# Recognising a greasy surface with charged borders: a minibinder for RemB

A protein surface that mixes hydrocarbon with charge asks a binder to cover nonpolar side chains closely while leaving the polar groups with partners or water. The extracellular matrix regulator RemB from Alicyclobacillus presents such a site, built from strands, a neighbouring helix and charged loops.

Target sequence, possibly a single domain: MFIHIGGDTMVALDDIIGIFPIRVQQEPAVQKLLERLEREERTQTVDVGEVKSMVLTDRTAYFSPISSATLKRRASILETSERIEFR

Starting 86-residue binder: MSRKNMTPKEKIEEIKEIVKEGKEEYLKIAQEIVEDPSFSIRTRAKAALIVMIIKGSPALNDLEGVSLSFLDDAIELPEKIKKLIN

A model of the two together, with the target as the first chain:
């Protein structure tokens, strides 16, 4: 299952670690993580416009103009159970 | 009760209780994990959450947008760190 997070970018639900409002970037621990990921070339802005959310995956931190509430709602609609178990 | 039946807020409170004693040691280890590229992005994100919890970050109030599975996994990291401290 994939969700659209802006521009031409689709992300597999199974790869998503978390969907966060962009203001979490103000936290020093998040800044340090994102600085490391940027040096590792693991960040991507997916579309034009004001960034409203960060979609963190196992491979990449995506910055999206779609709000975290909207993206979480899309992810929740696609899930068929209260809990997801994966290997 | 299983952590899988807990709300996001309840899971954050459980992490607070786990790290309540020895916050300085948990903070040091979590900060080192955040900056260490030998750990997966998922593990480094869990460590960043531990740092935010210990420091009482106001961004914790914004976690309603956090994915369904992340907080389930995040409780395991402080438990693993506790074993290293003890």
């Amino acid at each position: 299952m994939f969700i659209h997070i802006g521009g031409d970018t689709m992300v597999a639900l199974d790869d998503i670690i978390g969907i966060f409002p962009i203001r979490v970037q103000q936290e020093p621990a998040v800044q340090k993580l994102l600085e490391r990921l940027e040096r590792e070339e693991r960040t991507q802005t997916v579309d034009v416009g004001e960034v409203k959310s960060m979609v963190l995956t196992d491979r990449t931190a995506y910055f999206s103009p779609i709000s975290s509430a909207t993206l979480k709602r899309r992810a929740s609609i696609l899930e068929t159970s209260e809990r997801i178990e994966f290997r | 009760m299983s952590r899988k039946n807990m709300t996001p807020k309840e899971k954050i409170e459980e992490i607070k209780e786990i790290v309540k004693e020895g916050k300085e040691e948990y903070l040091k280890i979590a900060q080192e994990i955040v900056e260490d590229p030998s750990f997966s992005i998922r593990t480094r994100a869990k460590a960043a959450l531990i740092v935010m919890i210990i420091k009482g970050s106001p961004a914790l109030n914004d976690l309603e947008g956090v994915s369904l599975s992340f907080l389930d996994d995040a409780i395991e990291l402080p438990e693993k760190i506790k074993k290293l401290i003890n």

Every structure and outcome described here is computed, not measured. Each variant is compared with its parent, the best design up to that point, and edits always refer to the binder.

## Ile41Thr and Val66Met

With Ile41Thr and Val66Met, the variant ranks worse. Ile41, on binder helix 3, lies against the target's Leu37, Leu56, Asp58 and Arg59. Threonine forms hydrogen bonds and reaches target Ile17 but gives up Leu37 and Arg59, perhaps a poor trade of nonpolar cover. Met66 keeps valine's contact with target Phe20. Either edit could be responsible.

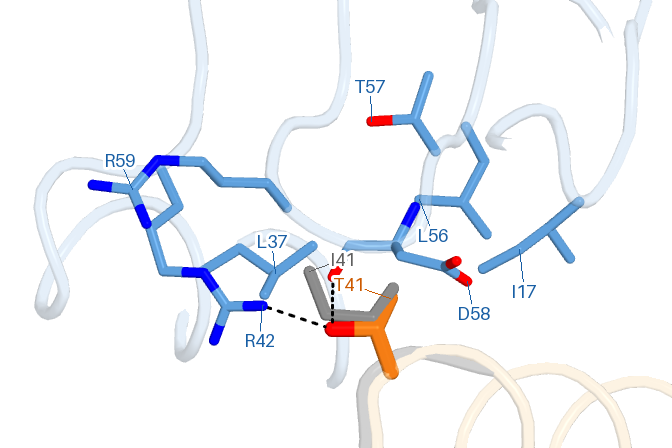
Ile41Thr near target Leu37, Leu56 and Asp58, with the old side chain gray, the new one orange and target residues blue. Here and below, any dashes link polar atoms that lie close in one sampled model; the discussion ignores those that don't recur across predictions.

## Asn86Gln

Asn86Gln leaves computed binding essentially unchanged, and the parent stays. Neither amide makes steady contact with RemB from the binder's C-terminus.

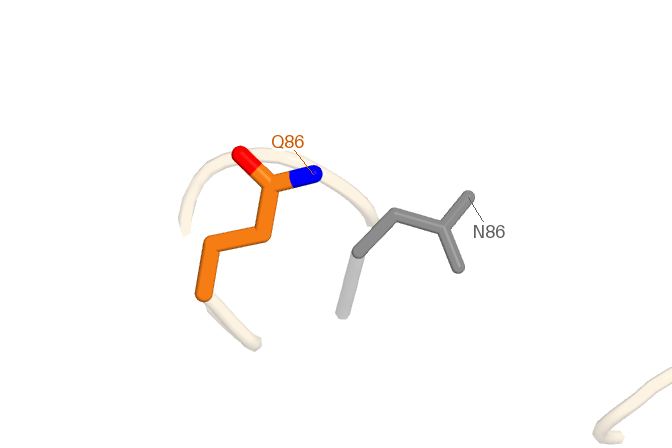
Asn86Gln, with the old binder laid onto the new pose and no target residue close enough to draw.

## Val66Ile and Leu68Ile

Combining Val66Ile with Leu68Ile gives what is expected to be a stronger binder, and both edits are kept. Loop residue 66 still meets target Phe20, and its extra carbon may fit the ring better. Position 68 has no steady contact either way. Elsewhere, binder Ala45 gains target Ile17 and binder Asp62 gains target Val24, suggesting closer seating overall.

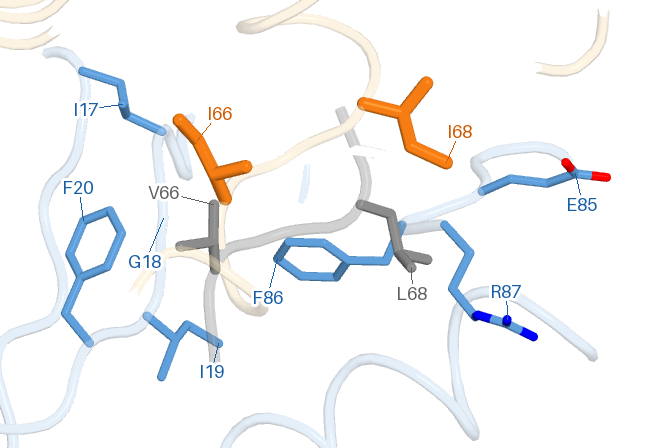
Val66Ile and Leu68Ile, with target Ile17, Gly18, Ile19 and Phe20.

## Ala48Met and Ile68Lys

Computed binding goes up with Ala48Met and Ile68Lys, and this variant becomes the parent. Ala48, on binder helix 3, only grazes target Ala29, whereas flexible methionine spreads across Ala29, Val30 and Leu33. Lys68 remains out of steady contact. Covering that nonpolar patch is the likelier cause, although the edits are not separated.

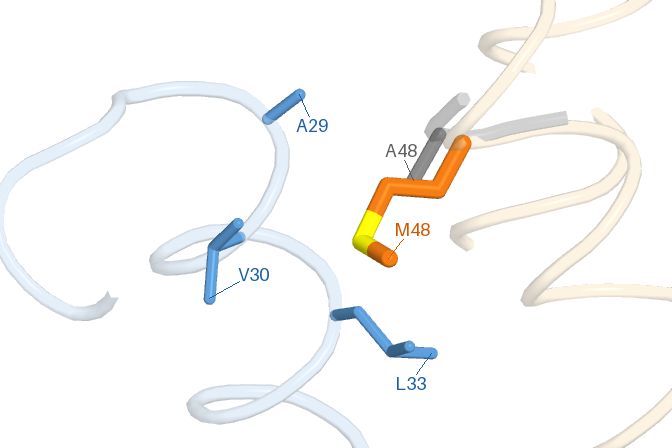
Ala48Met beside target Ala29, Val30 and Leu33.

## Ser69Asp and Phe70Tyr

The variant carrying Ser69Asp and Phe70Tyr ranks far worse. On binder helix 5, Asp69 loses serine's faint contact with target Ile16, while Tyr70 stays against target Ile17. Binder Ser67 also loses its hydrogen bond to the Ile16 backbone. The added charge or hydroxyl may unsettle this stretch.

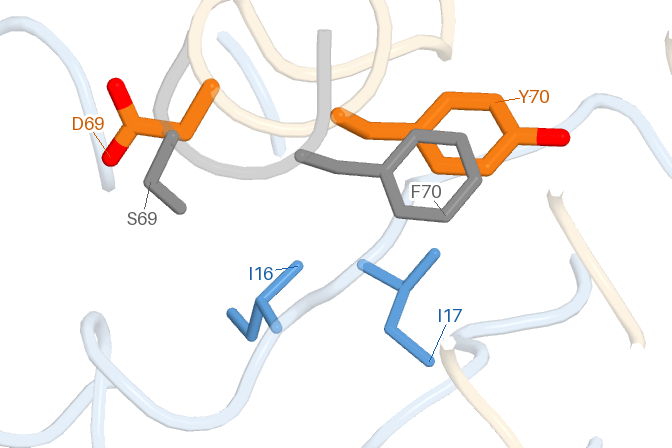
Ser69Asp and Phe70Tyr near target Ile16 and Ile17.

## Ala59Ser and Ser69Leu

Ala59Ser with Ser69Leu is expected to be a weaker binder. Loop residue 59 still touches target Glu27, and Leu69 loses the light contact with target Ile16. Binder Pro37 also leaves target Glu40. These small shifts do not clearly explain the result.

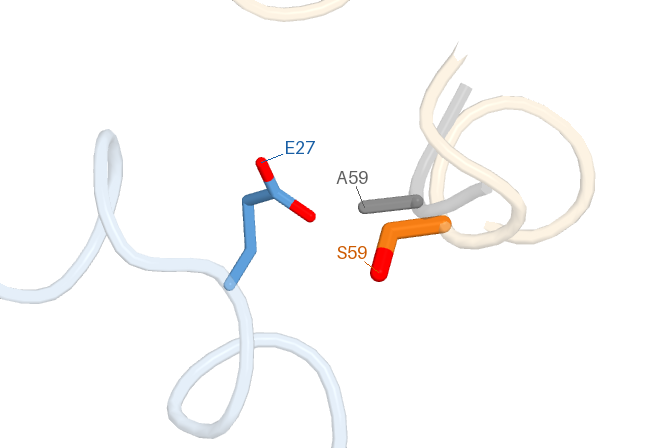
Ala59Ser beside target Glu27.

## Pro58His and Ile66Thr

Under Pro58His and Ile66Thr, computed binding goes down sharply. Histidine loses proline's slight contact with target Glu27 and removes a constraint on the loop. Thr66 still meets target Phe20 but offers a hydroxyl where isoleucine offered hydrocarbon. Both changes could plausibly contribute.

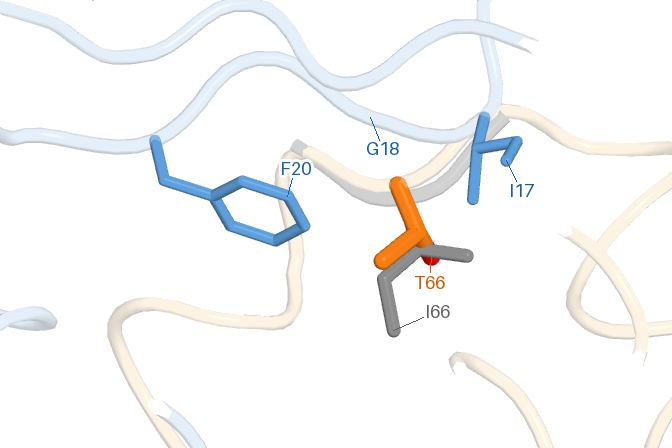
Ile66Thr with target Ile17, Gly18 and Phe20.

## Val34Phe and Gly65Ile

Together, Val34Phe and Gly65Ile rank far worse. Val34, on binder helix 2, rests against target Lys32 and Leu33; phenylalanine meets Ala29 instead. Ile65 retains glycine's backbone hydrogen bond with target Ile19 and adds contact with Ile19 and Lys72, but binder Ser67 loses its bond to target Ile16. The added bulk may displace well-fitted neighbours.

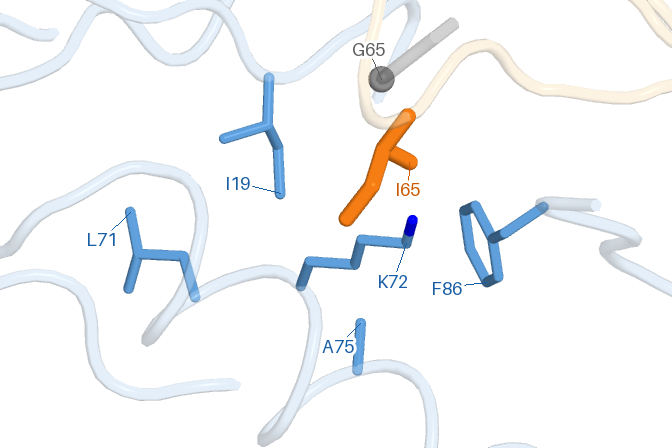
Gly65Ile near target Ile19 and Lys72.

## Ala45Leu and Glu64Tyr

A much weaker binder is expected from Ala45Leu and Glu64Tyr. Leu45 keeps target Ile17 and reaches Leu56, but binder Ile41 loses Leu56, suggesting competition for space. On binder helix 4, tyrosine replaces the salt bridge from Glu64 to target Lys72 with a glancing contact. Crowding and the lost charge pair are both candidates.

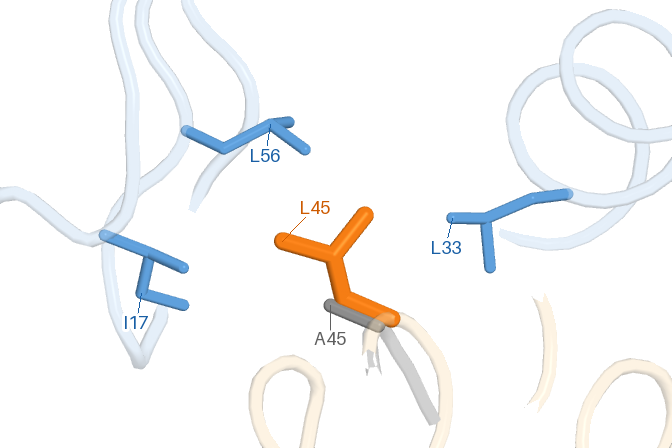
Ala45Leu among target Ile17, Leu33 and Leu56.

## Ile41Val and Leu63Asp

Computed binding goes down with Ile41Val and Leu63Asp. The shorter Val41 retains target Leu37 and Asp58 but loses Arg42, Leu56 and Arg59. Leu63, on binder helix 4, lies against target Phe20. Aspartate abandons that contact, as might be expected of a carboxylate that prefers water.

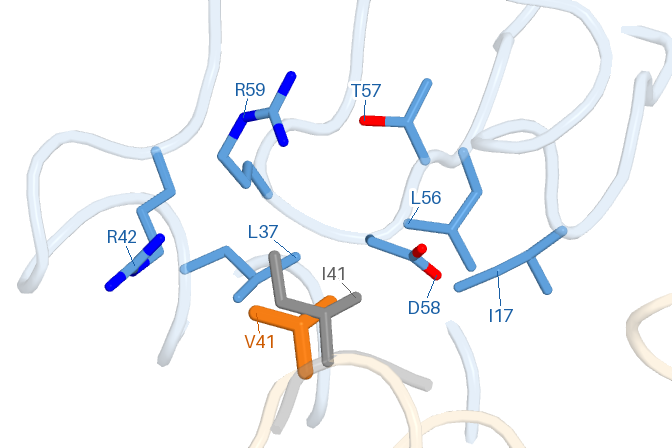
Ile41Val near target Leu37, Arg42, Leu56, Asp58 and Arg59.

## Ile66Met and Phe70Trp

The pair Ile66Met and Phe70Trp ranks worse. Residue 66 keeps target Phe20 and residue 70 keeps target Ile17, but binder Leu63 loses Phe20. Both replacements are hydrophobic, so the difficulty may be one of shape.

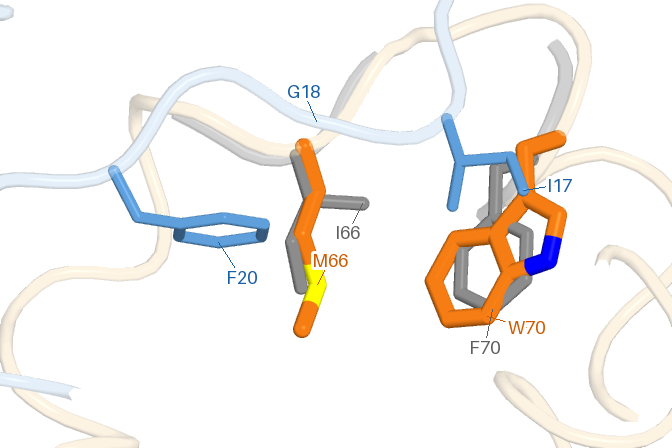
Ile66Met and Phe70Trp with target Ile17, Gly18 and Phe20.

## Arg44Gln

Arg44Gln alone sends computed binding steeply down. Arg44, on binder helix 3, forms a salt bridge with target Glu40. Neutral glutamine instead touches target Leu33 and hydrogen-bonds to Arg36, while binder Val34 loses Leu33. The new contacts apparently cannot replace the charge pair and the arrangement it supports.

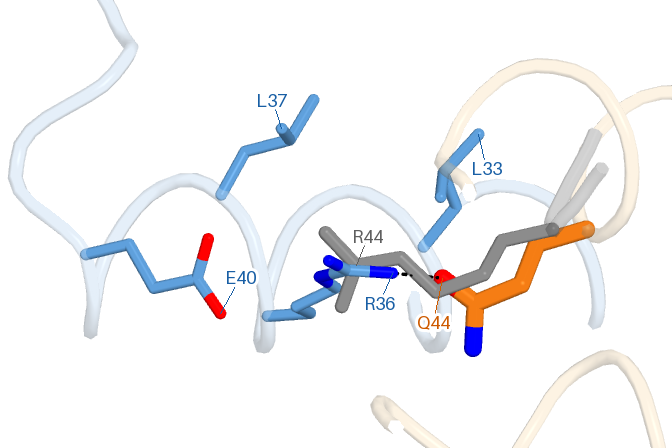
Arg44Gln with target Leu33, Arg36, Leu37 and Glu40.

## Ala59Pro

With Ala59Pro the design ranks better, and it becomes the parent. Alanine touches target Glu27, whereas proline has no steady target contact, so the contacts do not explain the gain. Proline restricts the backbone and may help hold this loop in a suitable shape.

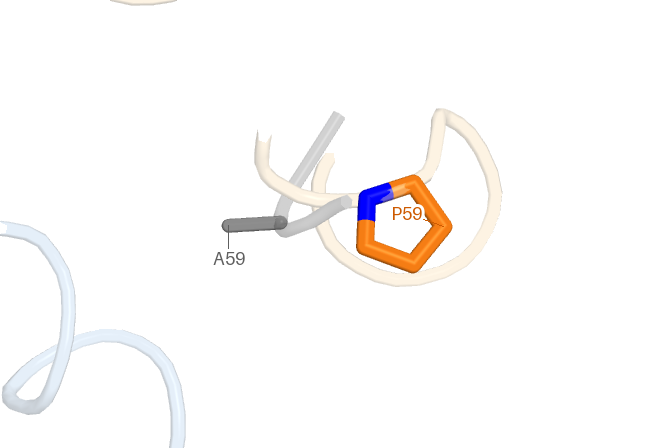
Ala59Pro, with the old binder laid onto the new pose and no target residue near enough to show.

## Ser57Asp

Ser57Asp is expected to make a weaker binder. Serine in this loop hydrogen-bonds to target Glu27, while aspartate places a negative charge beside that carboxylate. Repulsion is the likely cause, and binder Leu63 also slips off target Phe20.

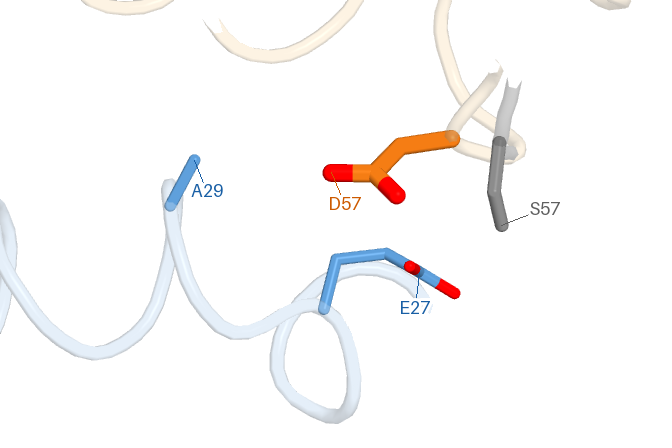
Ser57Asp near target Glu27 and Ala29.

## Glu64Lys and Ile66Pro

Glu64Lys combined with Ile66Pro ranks far worse. The charge reversal removes the salt bridge to target Lys72, and Pro66 leaves target Phe20 for Leu13 and Ile16. Binder Gly65 and Ser67 lose their backbone-to-backbone hydrogen bonds with target Ile19 and Ile17. Proline may distort this pairing, though its effect cannot be separated from that of the charge.

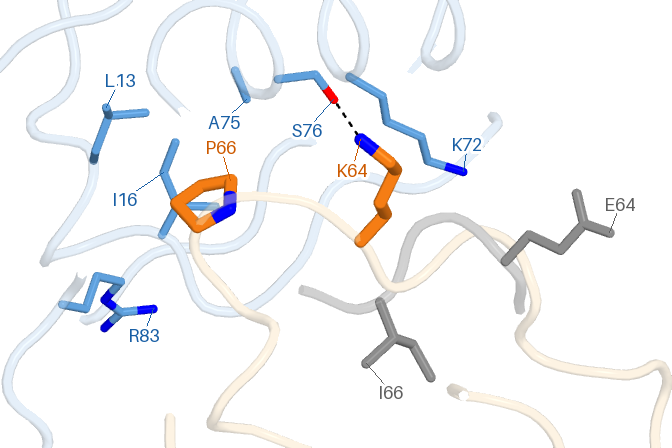
Glu64Lys and Ile66Pro near target Leu13, Ile16 and Lys72, with the old binder laid onto the new pose.

## Arg42Ile

Computed binding holds about level with Arg42Ile, and the parent is retained. Binder Arg42, on helix 3, touches target Ile17 and forms a salt bridge with Asp58. Isoleucine contacts both without the charge, so this bridge appears replaceable.

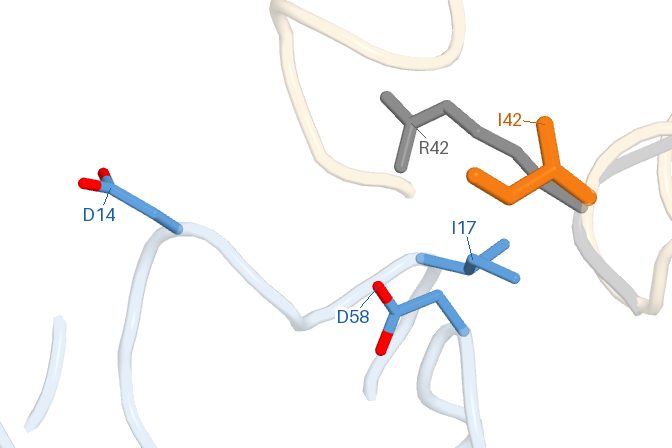
Arg42Ile with target Asp14, Ile17 and Asp58.

## Ile41Val

On its own, Ile41Val ranks about the same and is not adopted. Valine keeps target Leu37, Asp58 and Arg59 while losing Arg42 and Leu56. This tolerance points to Leu63Asp as the likelier liability in the earlier pair, although the parent has since changed.

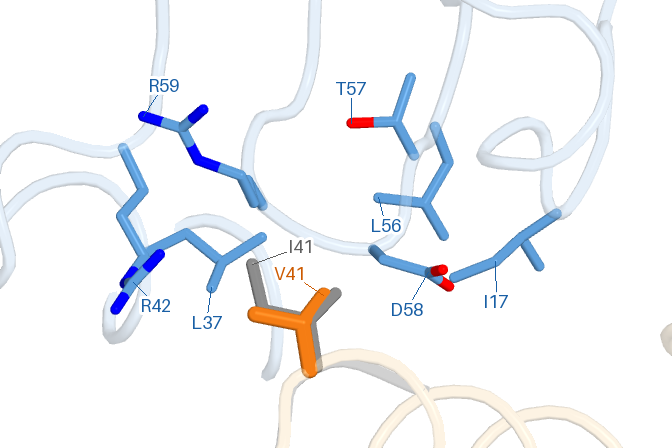
Ile41Val with target Leu37, Leu56, Asp58 and Arg59.

## Ser67Ile and Phe70Asp

The variant with Ser67Ile and Phe70Asp is expected to be a far weaker binder. Ile67 touches target Ile16 and preserves backbone pairing with Ile17, but lacks the hydroxyl that bonds to the backbone of both residues. Asp70 puts a charge against target Ile17 in place of an aromatic ring. Either mismatch could be costly.

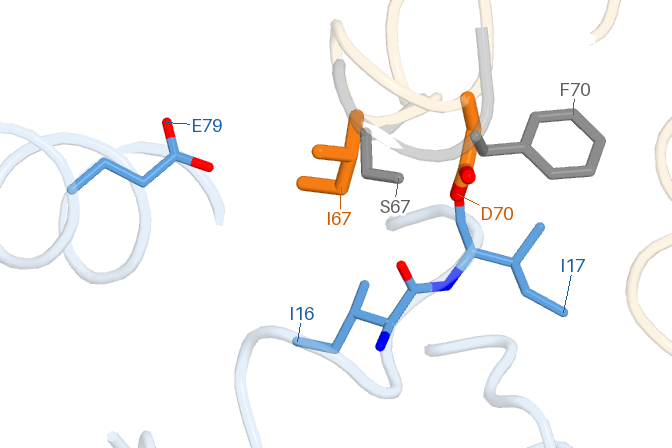
Ser67Ile and Phe70Asp near target Ile16 and Ile17.

## What RemB asks of a binder

The best design carries Ala48Met, Ala59Pro, Val66Ile and Leu68Lys. It ranks far better than the start, and its interface is predicted with confidence.

Final sequence: MSRKNMTPKEKIEEIKEIVKEGKEEYLKIAQEIVEDPSFSIRTRAKAMLIVMIIKGSPPLNDLEGISKSFLDDAIELPEKIKKLIN

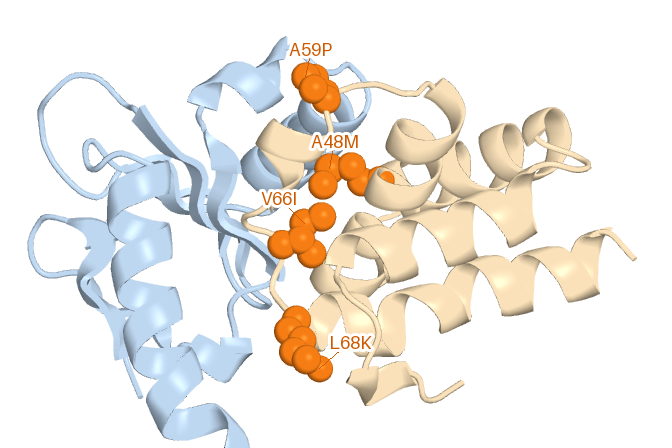
The final complex, with the target pale blue, the binder pale orange and side chains that differ from the start as orange spheres.

The predictions favor well-fitted hydrocarbon over the target's nonpolar patches. Binder Met48 and Val34 cover the helix around target Leu33, Leu63 and Ile66 meet Phe20, and Ala45 and Phe70 meet Ile17. Position 41 accepts isoleucine or valine against target Leu37. Along the target strand, binder Gly65 and Ser67 supply hydrogen bonds to the backbone. Much of this guidance comes from paired edits, so individual contributions remain uncertain.

Single edits give the clearest predicted preferences: arginine at binder position 44 opposite target Glu40, serine rather than an acid at 57 beside Glu27, and proline at 59. The salt bridge from binder Glu64 to target Lys72 also looks worth keeping, while the one from binder Arg42 seems optional. The predictions disfavor variants that put polar groups on the nonpolar patches, add bulk at binder positions 34, 45, 65 or 70, or break the backbone pairing with the target strand.